# Supplementary Note: Serial Substitutions in a Nanobody Against TrbI

The target was TrbI, the type-F conjugative transfer system protein from Enterobacteriaceae.

Target sequence: MATFILVSQLVMTMAGWGYLKVTTPEIVVFDMKGTIDLFKEQSARQSLDEEKAQRLTRRFNTALTDSLGDWQSSHNAILLVKPAVISEQTDITQEIRADIARRMQEGQ

Starting nanobody, numbered sequentially along the chain: QVQLVESGGGLAQAGGSLRLSCAASGRTLSDYVIAWFRQPPGKEREFVAAGSWSEGYTYYADSVKGRFTISRDNAKNTVYLQMNSLKPEDTAVYYCAATLILFPADEDDFEYWGQGTQVTVSS

Here is the predicted structure of the unmutated complex.
């Protein structure tokens, strides 16, 4: 009798723990402003004609949106922008910037 | 005024490895995005790998991710492409290219190009 009750408590505890682990979102931060500013700065580095600049801007906006969306779909996560967060959160900025760059190259 | 020279190409067996080098002269590569492209026989040139050392990231085409690694030696002003687990599909002329654009989208965004080095992978 006592053994059955103890085992039942352990199973329910482990099930509850597993449920919380799967359903608890991770909090990550992304430097949105810094990333957009970095993209804007590239025109100053190299004179781009207006048509090329518009094309790159559209691709960048799509790549940014898709990268963040796919990251959130792959992870149970709450994504916060950096100015809204005091430190000590996982920062995904470098991973997202690399993915944006990849998407821009592969979008053809 | 940047000149790029590729080297390290040649013949390899499937499953083997090669390391390509892209040596730069004229200016340091620290502000540049450096990319490797390849042109397989009878096909259009395609993106392989790139790195931005000012921003600290690298990225790869899906077809080479996990097998190829891009790296840099600042002292030699040289970028490397380590190619492991080579496949016959990797047979191509490999080109090194450089740009100041931080998020380039296509070949037109790259200002400087090397002359290319042939890589042949036999089965």
């Amino acid at each position: 009798m006592a053994t059955f009750i103890l085992v039942s408590q352990l199973v329910m505890t482990m099930a509850g723990w597993g449920y919380l682990k799967v359903t608890t979102p991770e909090i990550v931060v992304f430097d949105m402003k810094g990333t957009i500013d970095l993209f804007k700065e590239q025109s100053a580095r190299q004179s781009l004609d207006e048509e090329k600049a518009q094309r790159l801007t559209r691709r960048f906006n799509t790549a940014l949106t898709d990268s963040l969306g796919d990251w959130q779909s792959s992870h149970n996560a709450i994504l916060l922008v950096k100015p809204a967060v005091i430190s000590e959160q996982t920062d995904i900025t470098q991973e997202i910037r690399a993915d944006i760059a990849r998407r821009m190259q592969e979008g053809q | 005024q940047v000149q790029l020279v590729e080297s390290g190409g040649g013949l390899a067996q499937a499953g083997g490895s090669l390391r390509l080098s892209c040596a730069a002269s004229g200016r340091t590569l620290s502000d540049y995005v450096i990319a490797w492209f390849r042109q397989p026989p009878g096909k259009e040139r395609e993106f392989v790998a790139a790195g931005s050392w000012s921003e600290g990231y690298t990225y790869y085409a899906d077809s080479v991710k996990g097998r190829f690694t891009i790296s840099r030696d600042n002292a030699k002003n040289t970028v490397y492409l380590q190619m492991n687990s080579l496949k016959p599909e990797d047979t191509a002329v490999y080109y090194c290219a450089a740009t100041l654009i931080l998020f380039p989208a296509d070949e037109d965004d790259f200002e400087y190009w090397g002359q290319g080095t042939q890589v042949t992978v036999s089965s």

All structures and all effects on binding described here were computed by a structure prediction model; none was measured in a laboratory.

## 1. L29I and L102Y

The parent sequence here was the starting nanobody. L29, in CDR1, had no steady contact with the target. L102, in CDR3, packed against the target's L38 and R45, and its backbone hydrogen-bonded to the target's Q42. The doubly substituted nanobody was a better predicted binder and became the new parent sequence. I29 still touched nothing, whereas Y102 kept the Q42 backbone bond, packed on the target's L38 and E41, and added a side-chain hydrogen bond to E41. That polar bond, unavailable to leucine, probably contributed to the gain.

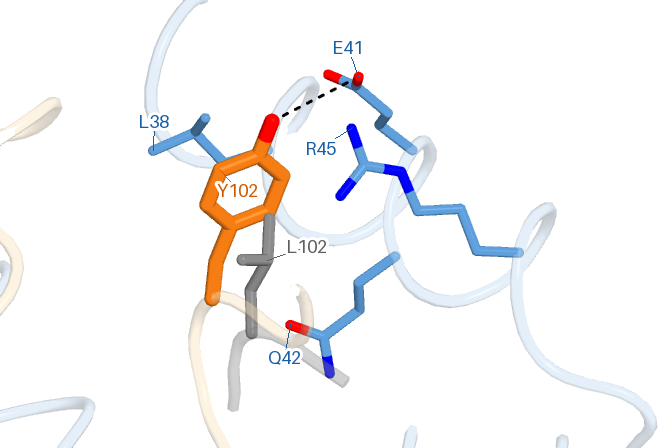
Close-up of L102Y, with the old side chain in gray, the new one in orange and the target's L38, E41, Q42 and R45 in blue. In every panel, a dashed line is a polar contact in that particular model; the text goes by what most predictions agree on, which may be fewer bonds.

## 2. Y102N and F103Y

This trial changed two neighbors in CDR3. Y102 made the contacts just described. F103 packed on the target's L38, F39, Q42, F60, R97, I100 and A101, with a backbone hydrogen bond to Q42. The result was a poorer predicted binder, and the parent sequence was retained. N102 hydrogen-bonded to the target's R45 and to the backbone of L38, but its own backbone bond to Q42 was gone, as was the bond to E41. Y103 kept most of the contacts of F103. The smaller, non-aromatic side chain at 102 may therefore have mattered more, though the pair was not separated.

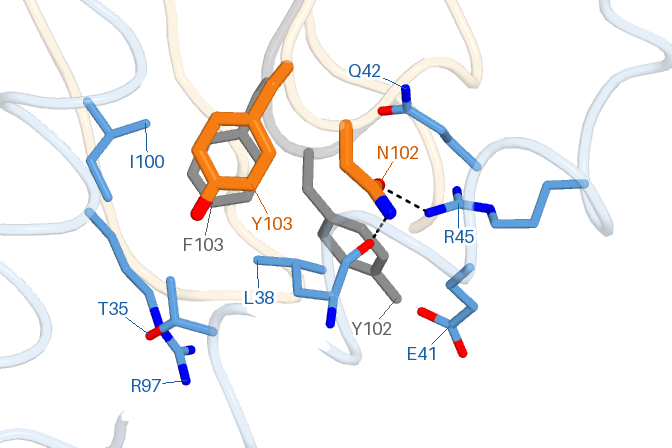
Close-up of Y102N and F103Y, with the target's T35, L38, E41, Q42, R45, R97 and I100.

## 3. Y59P and F103L

Y59, in CDR2, packed on the target's A101 and R102. F103 occupied the largely nonpolar patch described in trial 2. With proline and leucine in their places, the nanobody was a far poorer predicted binder, so the parent sequence stayed. The model gave no reliable placement for the variant, and its new contacts cannot be described. Both substitutions removed an aromatic ring that had packed on the target, which may explain the loss.

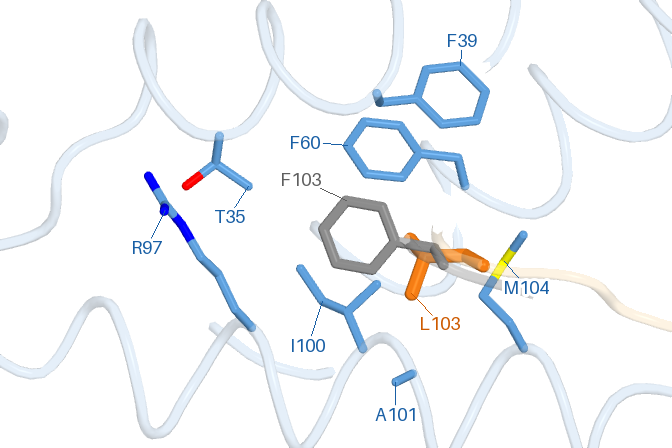
Close-up of F103L, with the target's T35, F39, F60, R97, I100, A101 and M104.

## 4. I101W and F103L

I101, in CDR3, packed on the target's Q42 and Q46, next to F103 and its nonpolar patch. This trial placed a much larger side chain at 101 and a non-aromatic one at 103. Predicted binding was far poorer, and neither substitution was carried forward. Again the binder could not be positioned with confidence. Tryptophan's bulk may have fitted badly beside the two glutamines, but the change at 103 is an equally plausible cause.

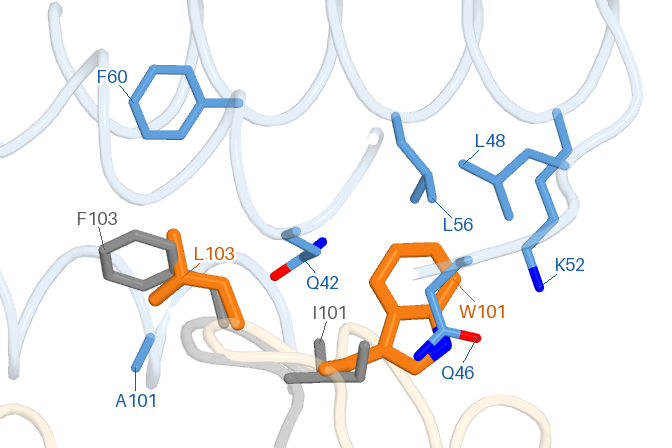
Close-up of I101W and F103L, with the target's Q42, Q46, L48, K52, L56, F60 and A101.

## 5. E107L and D109S

Both residues lie late in CDR3. E107 had no steady contact with the target, while D109 hydrogen-bonded to the target's Q46. The substituted nanobody was a better predicted binder than the parent sequence and replaced it. L107 remained free of the target, and S109 only grazed Q46. Elsewhere, the binder's D106 gained a salt bridge with the target's K52. This new charge pairing may have outweighed the lost hydrogen bond, but the contacts do not show which substitution was responsible.

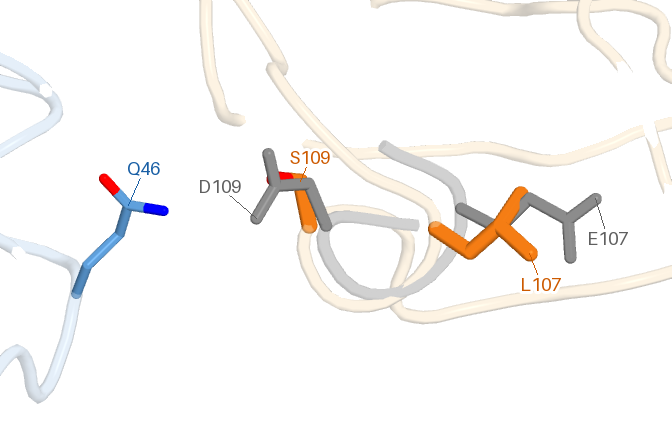
Close-up of E107L and D109S, with the target's Q46.

## 6. G56A and I101V

These were two small changes in size. G56, in CDR2, lay at the edge of the target's Q94 with little contact, and I101 packed on the target's Q42 and Q46. The outcome was a far poorer predicted binder, leaving the parent sequence unchanged. No trustworthy pose emerged. Each substitution altered the side chain by a single carbon, and the known contacts do not explain so large an effect.

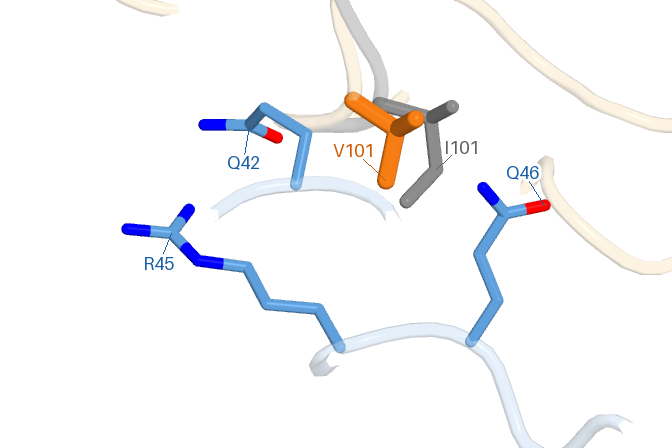
Close-up of I101V, with the target's Q42, R45 and Q46.

## 7. E55R and F103K

E55, in CDR2, packed on the target's L38 and formed a salt bridge with the target's R97. F103 packed across its nonpolar patch. Here both positions received positively charged side chains. The variant was a far poorer predicted binder, and the parent sequence was kept. Its placement on the target was too uncertain to read contacts from. Arginine at 55 would replace an attraction to R97 with a repulsion, and lysine at 103 would bring charge to a mostly nonpolar surface; either could have contributed.

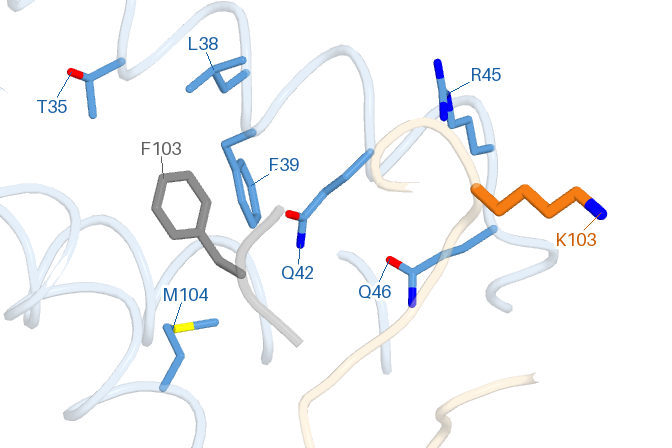
Close-up of F103K, with the variant laid onto the earlier design's pose and the target's T35, L38, F39, Q42, R45, Q46 and M104 drawn.

## 8. L100Q and D108E

L100, early in CDR3, made only marginal contact with the target's R45. D108, near the loop's other end, had no steady contact. Together the substitutions gave a better predicted binder, which became the parent sequence. The backbone of Q100 hydrogen-bonded to R45, E108 formed a salt bridge with the target's K52, and the binder's A105 now packed on the target's M104. Glutamate's longer acidic side chain may have helped it reach K52, though the separate contribution of each substitution is unknown.

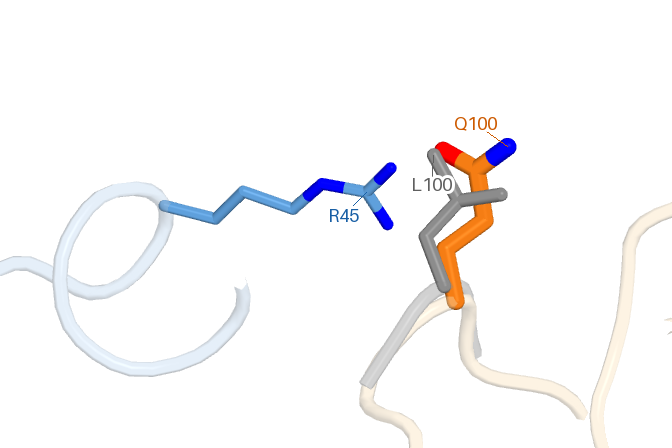
Close-up of L100Q, with the target's R45.

## 9. E55D and P104A

In the new parent sequence, E55 packed on the target's L38, paired with R97 and made a backbone hydrogen bond to Q94. P104, in CDR3, lightly touched the target's A101, M104 and Q105. With both residues replaced, the nanobody became a far poorer predicted binder and was set aside. D55 kept only a slight contact with Q94, losing the salt bridge. The backbone of A104 gained a hydrogen bond to Q105, but Y102 lost its bond to the target's E41. Aspartate keeps the charge but is shorter, which may be why the pairing with R97 failed.

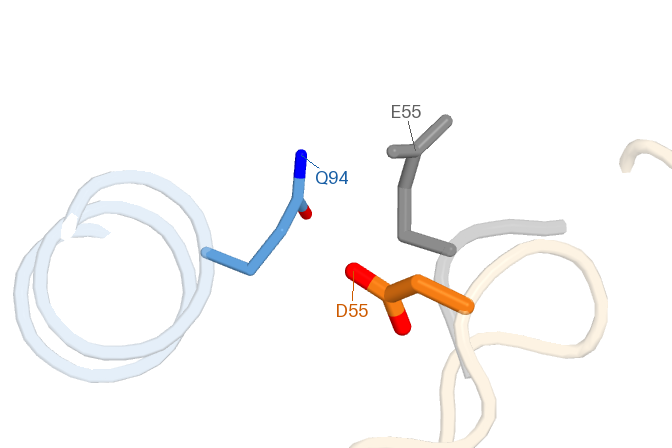
Close-up of E55D, with the old binder laid onto the new pose and the target's Q94 drawn.

## 10. Y57W and D106E

Y57, in CDR2, packed on the target's R97 and A98, and D106 formed a salt bridge with the target's K52. This trial enlarged the aromatic side chain and lengthened the acidic one. The variant was a far poorer predicted binder, so the parent sequence stood. W57 packed on A98 and A101 but no longer on R97, while E106 paired with the target's R55 and R59 instead of K52. Y59 lost its packing on A101, and Q100 its backbone bond to R45. Size may have forced this rearrangement, but the exchanged contacts do not fully account for the scale of the loss.

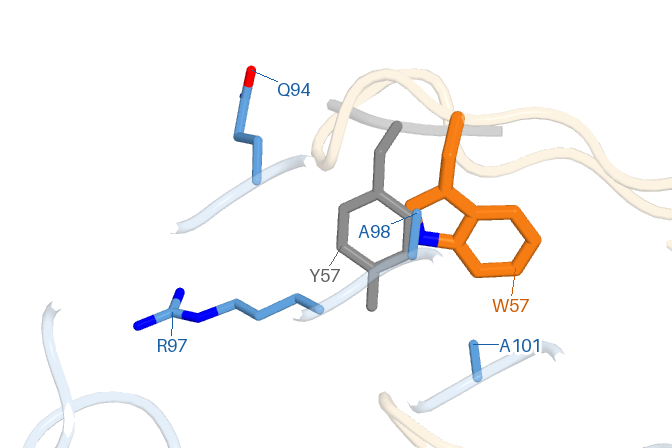
Close-up of Y57W, with the target's Q94, R97, A98 and A101.

## 11. F103Y and A105G

F103 still covered its nonpolar patch, and A105 packed on the target's M104. The substitutions added a hydroxyl group at 103 and removed a methyl group at 105. Predicted binding became far poorer, and the parent sequence was unchanged. The model did not settle on a dependable pose. Tyrosine at 103 had kept most of its contacts in trial 2, so its hydroxyl alone is not a secure explanation; loss of the A105 side chain may also have contributed.

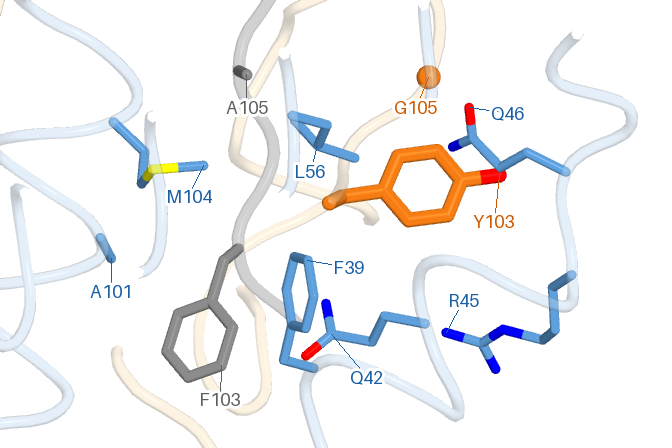
Close-up of F103Y and A105G, with the target's F39, Q42, R45, Q46, L56, A101 and M104.

## 12. Y59H and F103L

Y59 packed on the target's A101 and R102, and F103 on the patch that includes L38, F39, F60 and I100. Histidine and leucine took their places. This, too, was a far poorer predicted binder than the parent sequence, which was retained. The variant's contacts could not be assigned reliably. Leucine is nonpolar but lacks the broad ring of phenylalanine, a likely disadvantage, although the effect of histidine cannot be separated from it.

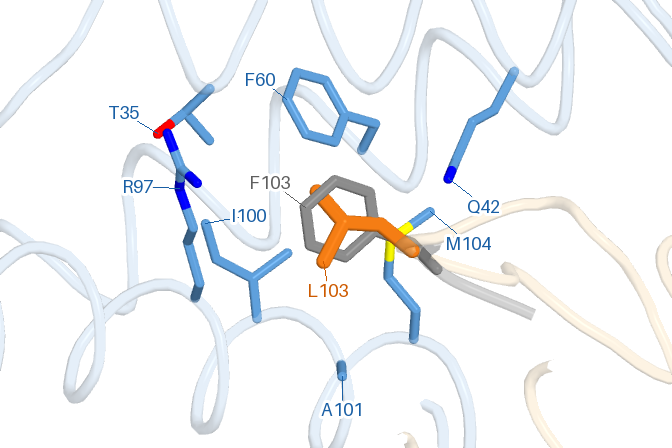
Close-up of F103L, with the target's T35, Q42, F60, R97, I100, A101 and M104.

## 13. F103I and S109T

F103 was replaced by a branched, non-aromatic residue, and S109, which only brushed the target's Q46, by a slightly larger one. The pair made a far poorer predicted binder and was not carried forward. Its position on the target remained unresolved. As S109 had little contact to lose, the missing ring at 103 is the more likely cause, but this trial did not isolate it.

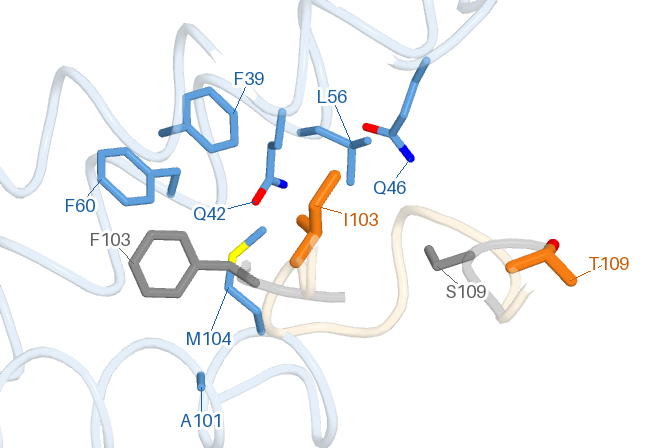
Close-up of F103I and S109T, with the variant laid onto the earlier design's pose and the target's F39, Q42, Q46, L56, F60, A101 and M104 drawn.

## 14. E55S and Y102P

E55 made its salt bridge with the target's R97. Y102 packed on the target's L38, E41 and R45, hydrogen-bonded to E41 and R45 through its side chain, and bonded to Q42 through its backbone. Replacing both gave a far poorer predicted binder, and the parent sequence remained. S55 barely met Q94, while P102 packed on L38 and Q42 without any of the former hydrogen bonds. Serine has no charge to pair with R97, and proline no polar side chain, so losses at both sites probably contributed.

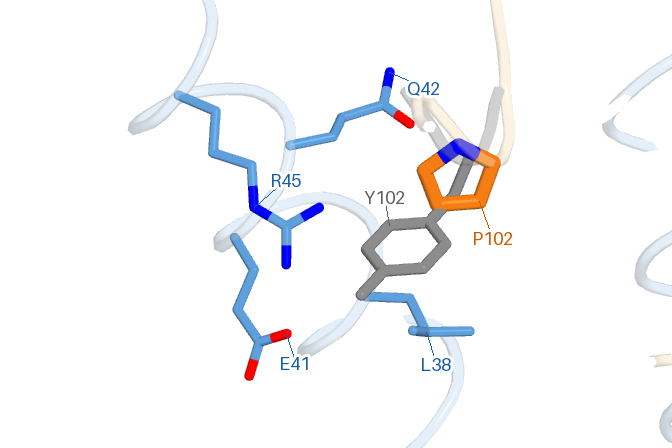
Close-up of Y102P, with the target's L38, E41, Q42 and R45.

## 15. E55R and D106A

These two acidic residues each formed a salt bridge, E55 with the target's R97 and D106 with the target's K52. One was reversed in charge and the other neutralized. The change produced a far poorer predicted binder, and the parent sequence was kept. No pose was firm enough to show replacement contacts. Loss of both charge pairings is a reasonable explanation.

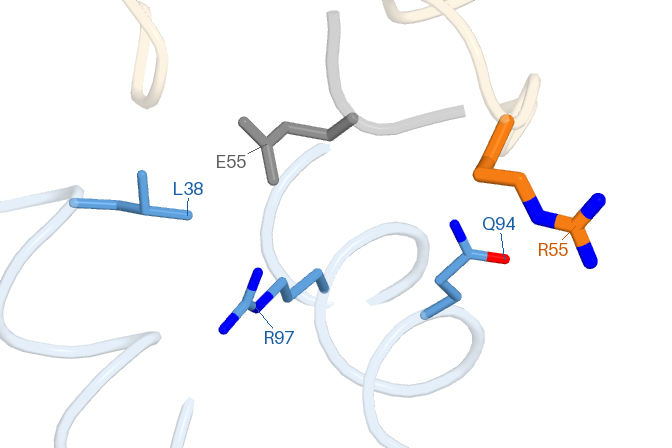
Close-up of E55R, with the variant laid onto the earlier design's pose and the target's L38, Q94 and R97 drawn.

## 16. F103Y and S109I

F103 was again changed to tyrosine, this time with isoleucine replacing S109 beside the target's Q46. Compared with the parent sequence, the variant was a far poorer predicted binder and was discarded. Its pose was too doubtful to interpret. The bulky nonpolar side chain at 109 may have suited polar Q46 poorly, but the contacts cannot apportion the effect.

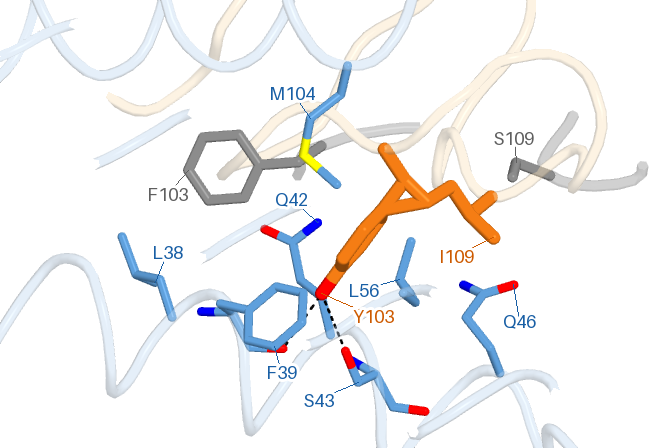
Close-up of F103Y and S109I, with the target's L38, F39, Q42, S43, Q46, L56 and M104.

## 17. Y57I and Y102R

Y57 packed on the target's R97 and A98, and Y102 made its packing and hydrogen bonds around E41 and R45. The substituted nanobody was a far poorer predicted binder, so the parent sequence was not replaced. I57 preserved both packing contacts. R102 kept L38 and the backbone bond to Q42, but lost the side-chain bonds and sat close to the target's R45. Repulsion between these two positive charges probably contributed.

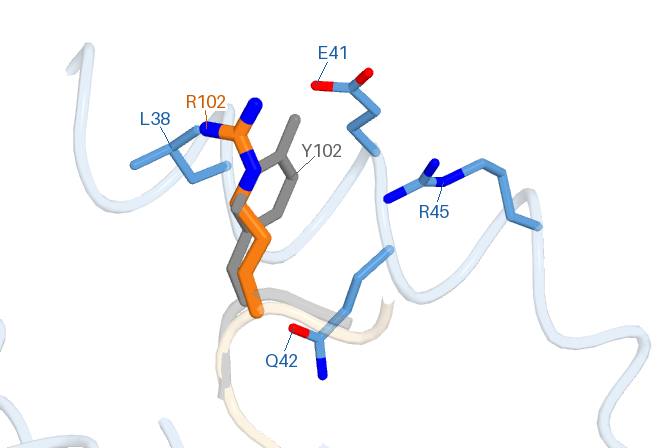
Close-up of Y102R, with the target's L38, E41, Q42 and R45.

## Final design

The best design was the parent sequence established in trial 8, carrying L29I, L100Q, L102Y, E107L, D108E and D109S. It was a far better predicted binder than the starting nanobody.

Final nanobody sequence: QVQLVESGGGLAQAGGSLRLSCAASGRTISDYVIAWFRQPPGKEREFVAAGSWSEGYTYYADSVKGRFTISRDNAKNTVYLQMNSLKPEDTAVYYCAATQIYFPADLESFEYWGQGTQVTVSS

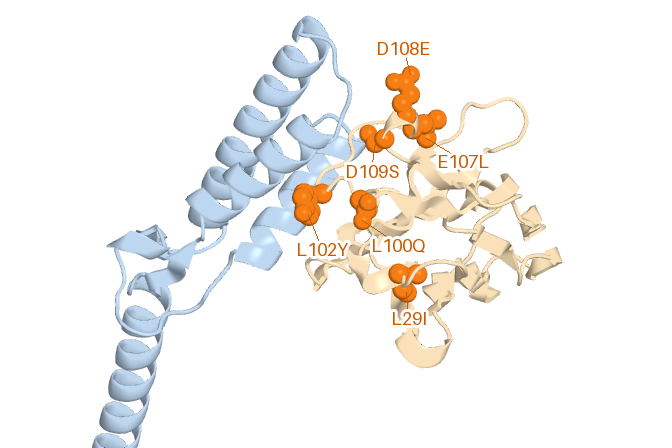
The whole final complex, with the target in pale blue, the binder in pale orange and the side chains that differ from the start as orange spheres.

## What this target wants from a binder

The predictions favor a CDR3 centered on F103, whose aromatic side chain covers the target's nonpolar patch around L38, F39, F60, I100 and A101. Leucine, isoleucine, lysine and tyrosine all fared worse there, though always alongside another substitution. Beside it, Y102 suits a mixed site, combining packing on L38 with hydrogen bonds to E41 and R45; asparagine, proline and arginine were poorer in combination.

Acidic side chains are favored opposite the target's basic residues: E55 toward R97, and D106 and E108 toward K52. At 55, neither shorter aspartate, neutral serine nor positive arginine did well. At 106, both glutamate and alanine appeared in poorer variants, so charge alone may not suffice.

Y57 and Y59 add aromatic packing along the target's R97, A98, A101 and R102, and I101 packs beside Q42 and Q46. Their replacements were never tested alone, so these preferences are less certain. Overall, the predictions advise against placing positive charge near R45 or R97, removing the aromatic ring at 103, or disturbing several of these contacts at once.